Tuning a minibinder against a Streptomyces PDZ domain

The binder covers a patch of β-strands and neighbouring loops on a PDZ domain-containing protein from Streptomyces sp. MZ04. This surface presents an exposed phenylalanine, strand backbone open to hydrogen bonding, and several positively charged side chains.

Target sequence: MARPALGVEAVDAPGGPGALLVGVHSPGPGHTAGLVRGDVLLAFGKTRIGSAKGLAAAVAAAEPGRSVTLTVRHESGDRQFLSATPGFVT

Starting binder, 81 residues: MLVQKLPEGDKVYIGIFANSPKDVKILSKVRDEVLRRVGNYPGVSVLFVEDDEITLEVDTDNADEVAEKLYQELVEFLKAQ

All structures and outcomes here are computed, with predicted complexes judged at their interface, and nothing is measured. Each step makes one substitution in the current lead, the best design so far, which is initially the starting binder.

Step 1. E8P replaces a glutamate in the binder's first strand that rests against target S67 and V68 and hydrogen-bonds to T69, including its backbone. The variant is predicted to bind about as well as the current lead, which stays. Proline makes no lasting target contact, but binder Y13 now reaches target G45 and binder F17 reaches target T71, perhaps offsetting the loss.

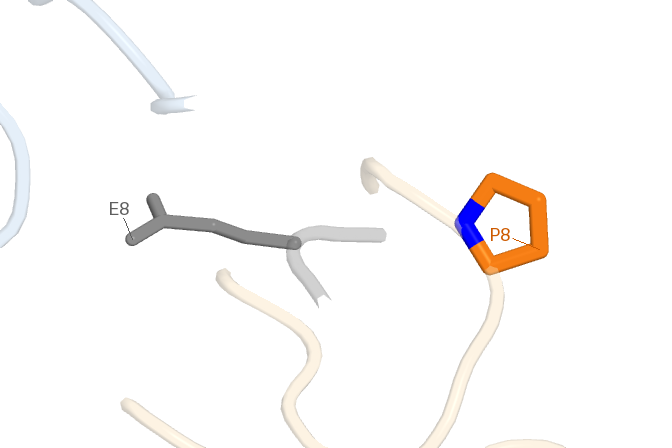
E8P, with the old binder overlaid on the new pose, shows the old side chain in gray and the new in orange, while target residues, blue in the close-ups, are too distant to appear. These views use one predicted model apiece and draw its polar contacts as dashes; the description keeps to bonds found in a majority of the models.

Step 2. N19E alters a binder loop residue that touches target D78 and hydrogen-bonds to the backbone of R79. The prediction is a regression from the current lead. No reliable pose emerges. Glutamate cannot donate a hydrogen bond as asparagine does, and it may also be repelled by D78.

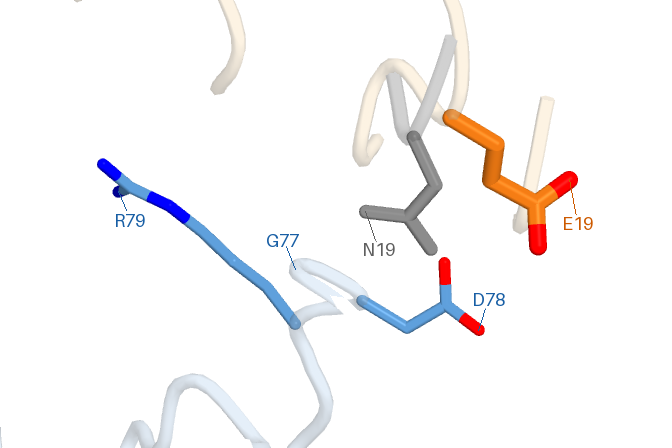
N19E is shown with target G77, D78 and R79.

Step 3. E8L puts a hydrophobic side chain in place of the binder glutamate that contacts target S67, V68 and T69. The variant is expected to bind about as strongly as the current lead and is not kept. Leucine lies against all three residues without the hydrogen bonds, so packing may compensate for them.

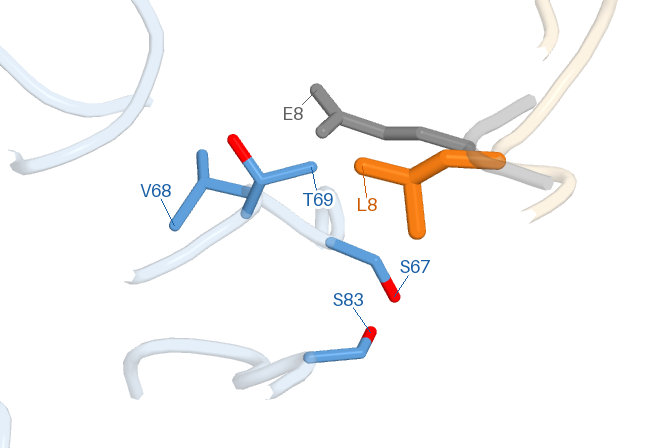
E8L is shown with target S67, V68, T69 and S83.

Step 4. F17Y adds a hydroxyl to a ring in the binder's second strand that sits against target R79, Q80 and F81. There is reason to expect much weaker binding. The complex cannot be modelled with confidence. The ring's surroundings may offer neither room nor a partner for a polar tip.

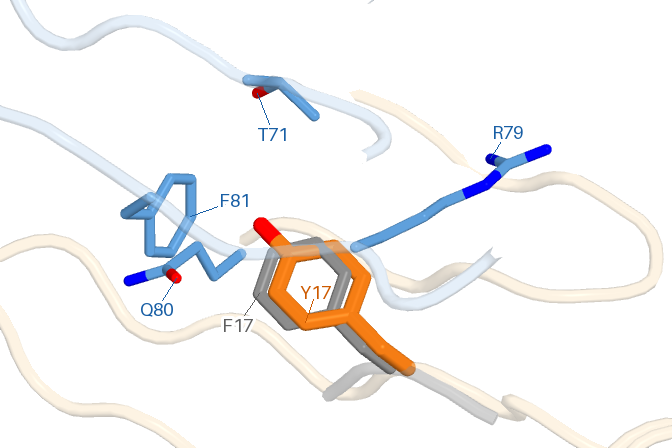
F17Y is shown with target T71, R79, Q80 and F81.

Step 5. E8R reverses the charge of the binder residue that hydrogen-bonds to target T69. The variant is a far weaker binder than the current lead in the prediction. Its placement is uncertain, but a long, positive side chain plausibly clashes in charge with nearby target R66.

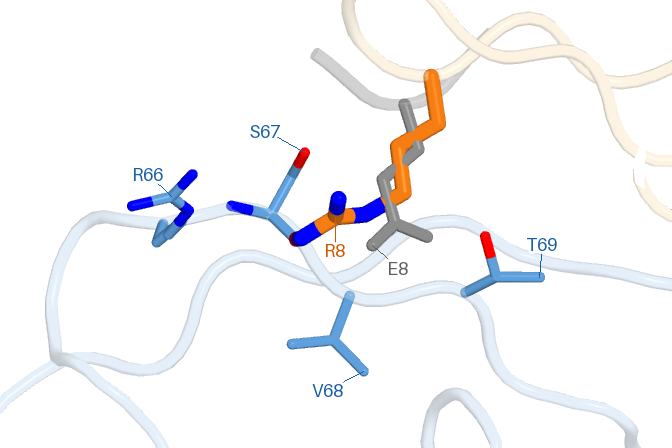
E8R is shown with target R66, S67, V68 and T69.

Step 6. I14V removes a methyl group from a residue in the binder's second strand that only grazes target F81. The computed result is essentially no change, and the current lead stays. Valine brushes F81 just as lightly, suggesting that the methyl adds little to the interface.

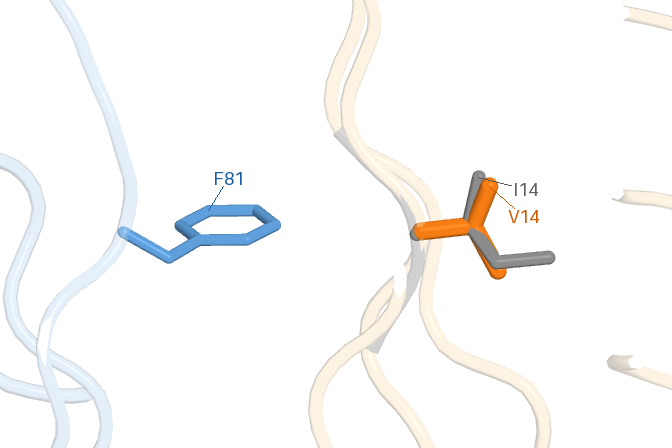
I14V is shown with target F81.

Step 7. Q4L replaces a glutamine in the binder's first strand that leans on target F81 and hydrogen-bonds to its backbone. The variant is predicted to bind far less strongly than the current lead. No dependable pose is found. Leucine offers bulk but no hydrogen-bonding group, so the amide probably helps hold the binder in register.

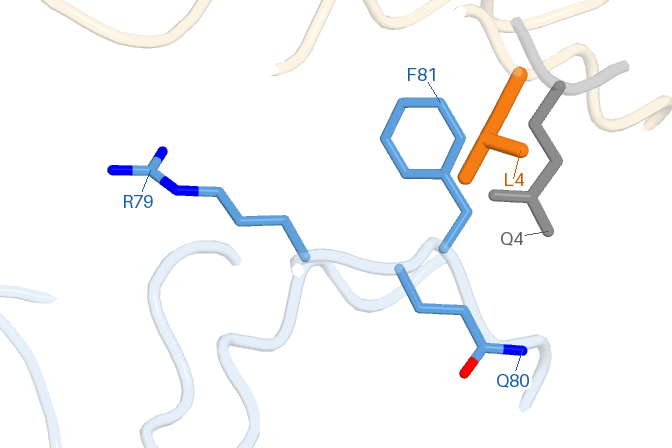
Q4L is shown with target R79, Q80 and F81.

Step 8. F48L shrinks a side chain in the binder's third strand that lies against target K46 and R48. Binding is expected to be neither stronger nor weaker, and the substitution is set aside. Leucine only skims target R48, and binder E50 loses its salt bridge to that arginine. Neither contact appears essential in this design.

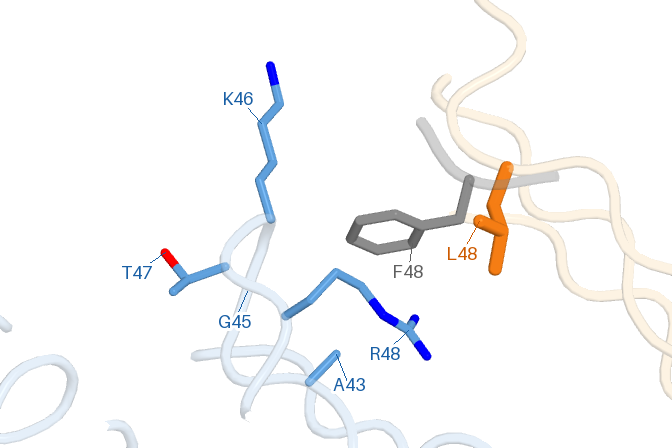
F48L is shown with target A43, G45, K46, T47 and R48.

Step 9. E8D shortens by one carbon the acidic binder residue that meets target S67, V68 and T69. The variant is predicted to be a stronger binder and becomes the current lead. Aspartate keeps the hydrogen bonds to T69, including its backbone, while giving up the packing against S67 and V68. A shorter side chain may make these bonds at a smaller cost in flexibility.

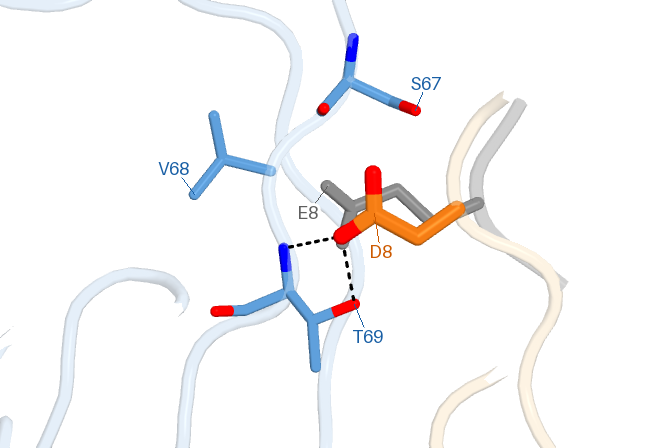
E8D is shown with target S67, V68 and T69.

Step 10. Y13L exchanges an aromatic residue in the binder's second strand, touching target T69 and F81, for an aliphatic one. The modelled outcome is a regression, so the current lead is unchanged. Leucine retains both contacts, but binder F48 loses target K46 and binder E50 loses its salt bridge to target R48. The cost may come from these shifts elsewhere.

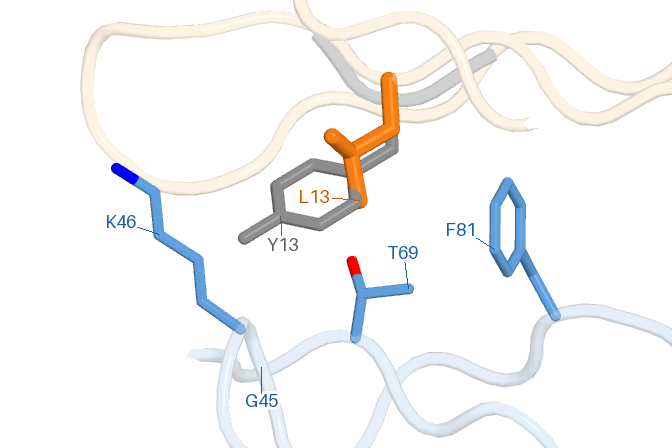
Y13L is shown with target G45, K46, T69 and F81.

Step 11. L2F enlarges a residue in the binder's first strand that rests on target Q80. In the model, the variant binds about as strongly as the current lead, and it is not adopted. Phenylalanine also rests on Q80, and binder D8 gains a hydrogen bond to target S67. Either hydrophobic side chain seems adequate here.

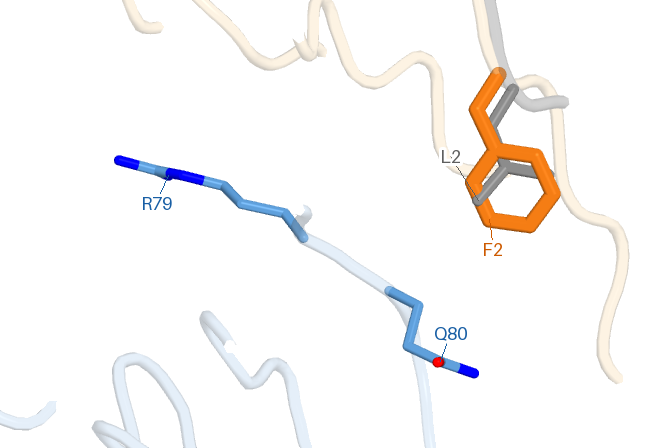
L2F is shown with target R79 and Q80.

Step 12. D52E lengthens a binder loop residue that touches target R79 and forms a salt bridge with it. There is reason to expect stronger binding, and the variant, which retains D8, becomes the current lead. Glutamate preserves both interactions, and binder E50 now also pairs with R79. The extra reach probably lets the acidic side chains gather more favourably around this arginine.

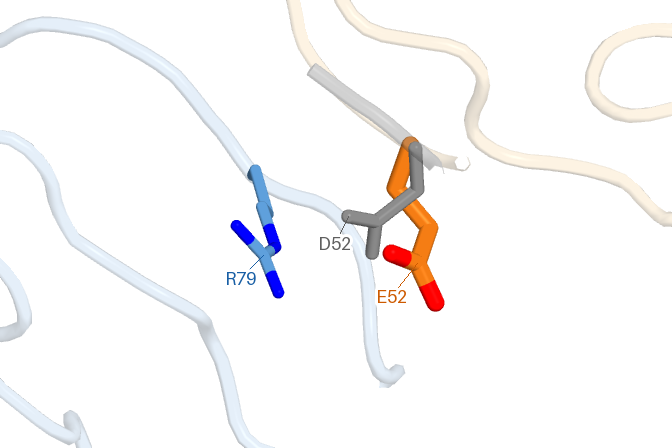
D52E is shown with target R79.

Step 13. Y13L is now made in the binder carrying E52, where the tyrosine contacts target G45, T69 and F81. The variant is predicted to be a stronger binder and takes over as the current lead. Leucine keeps all three contacts. The backbone of binder P7 gains a hydrogen bond to target T69, and binder D10 forms a salt bridge with target R66. Binder D8 trades one hydrogen bond to T69 for packing, keeping the bond to its backbone. The smaller residue may let this stretch settle closer. Only D52E distinguishes this step from step 10, so the effect appears to depend on context.

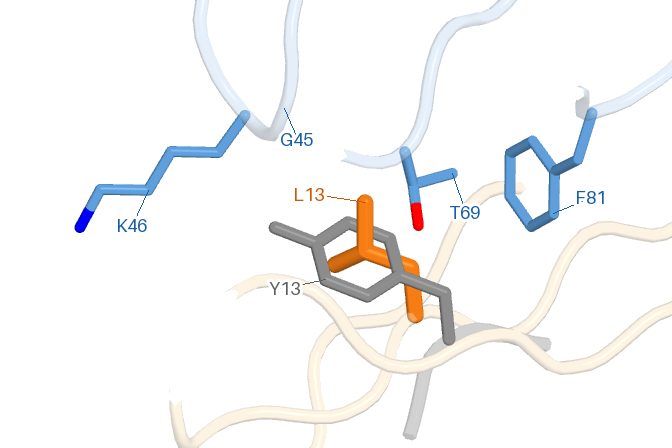
Y13L is shown with target G45, K46, T69 and F81.

Step 14. K79A truncates a lysine in the binder's second helix that has no persistent contact with the target. The prediction is a large regression from the current lead. Alanine makes no contact either, yet binder L47 loses target K46, and binder F48 and E50 lose target R48, while binder V49 and E57 gain packing contacts. The effect seems indirect, and the contacts do not reveal its cause.

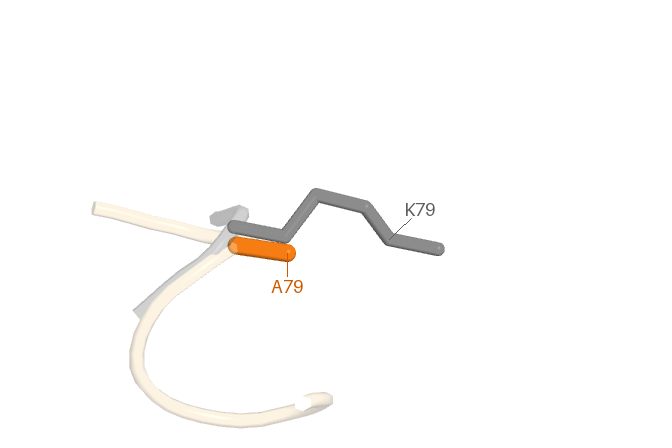
K79A is shown with no target residue close enough to draw.

Step 15. P42S replaces a binder loop proline that makes no regular contact with the target. The variant is expected to bind far less strongly than the current lead. It yields no trustworthy pose. Interface contacts cannot explain this, although proline's rigidity may help maintain the binder's shape.

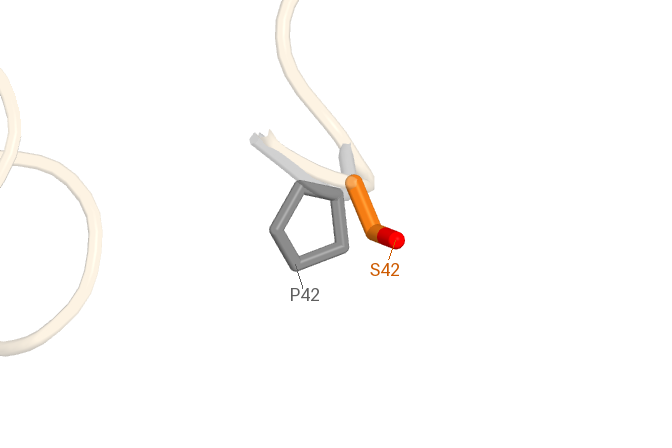
P42S is overlaid on the earlier design's pose, with no target residue near enough to draw.

Step 16. D8V puts a branched hydrophobic residue in place of the binder aspartate that touches target T69 and hydrogen-bonds to its backbone. Binding is predicted to be much weaker, and the current lead stays. Valine hardly reaches T69. Binder P7 also loses its backbone bond to T69, while binder L2 and L6 lose target Q80 and L82, respectively. Proline and leucine were tolerated here in the starting binder, so the later arrangement may rely more on this anchor, or valine's shape may fit poorly.

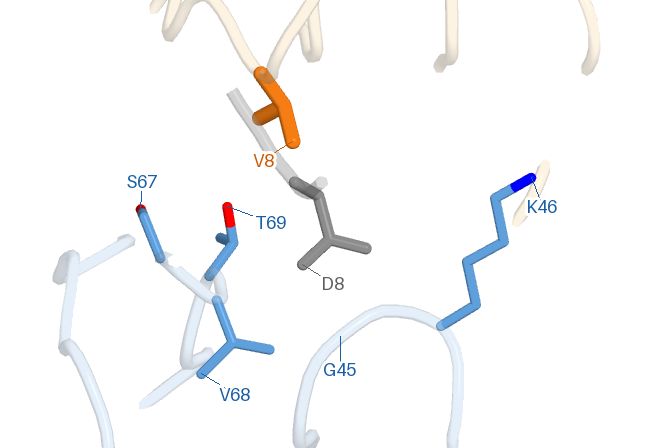
D8V is shown with target G45, K46, S67, V68 and T69.

Step 17. N19G removes the binder side chain that meets target D78 and hydrogen-bonds to the backbone of R79. The variant is computed to be a far weaker binder than the current lead. Its binding mode is unresolved. Glycine adds flexibility but no charge, so its decline alongside that of N19E suggests that the asparagine amide itself matters.

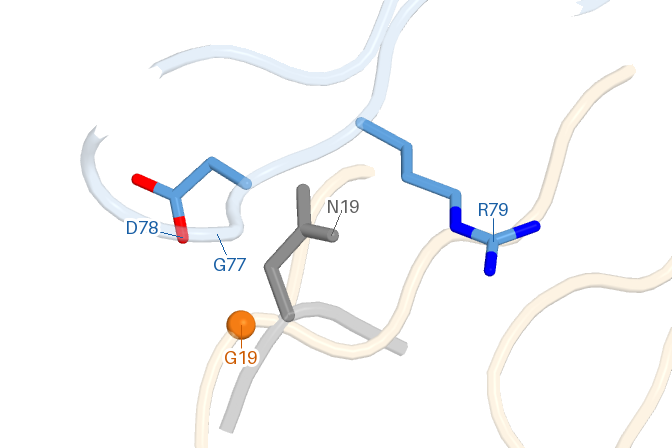
N19G is shown with target G77, D78 and R79.

The best design overall comes from step 13 and carries E8D, D52E and Y13L. It is predicted to bind far better than the starting binder, with a confidently modelled interface.

Final binder: MLVQKLPDGDKVLIGIFANSPKDVKILSKVRDEVLRRVGNYPGVSVLFVEDEEITLEVDTDNADEVAEKLYQELVEFLKAQ

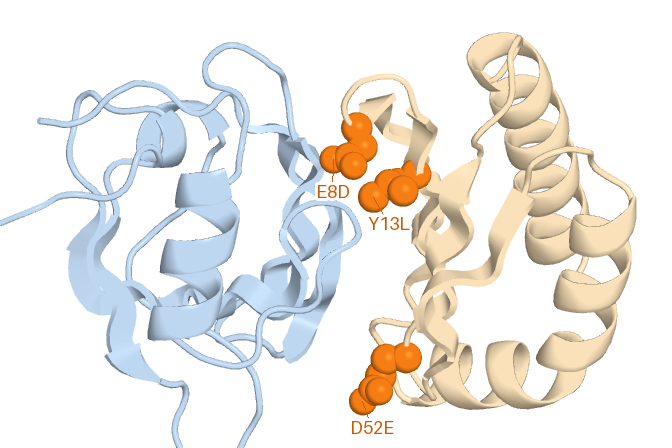
The whole final complex shows the target in pale blue, the binder in pale orange and the side chains that differ from the start as orange spheres.

For this target, the predictions favour hydrophobic cover over F81, supplied by binder L6, L13 and F17, with polar anchors around it. Binder positions 4 and 19 favour amides that hydrogen-bond to the target backbone at F81 and R79. Position 8 favours a short acid directed at target T69. Acidic residues suit the target's arginines: binder D10 meets R66, binder E50 and E53 meet R48 and R79, and at position 52 glutamate is preferred to aspartate against R79. Leucine at position 13 is favoured only with that glutamate present, while positions 2, 14 and 48 tolerate the hydrophobic swaps tried.

The predictions argue against a hydroxyl on binder F17, arginine or valine at position 8, and losing the amide at position 4 or 19. They also favour keeping binder P42 and K79, although neither holds the target directly.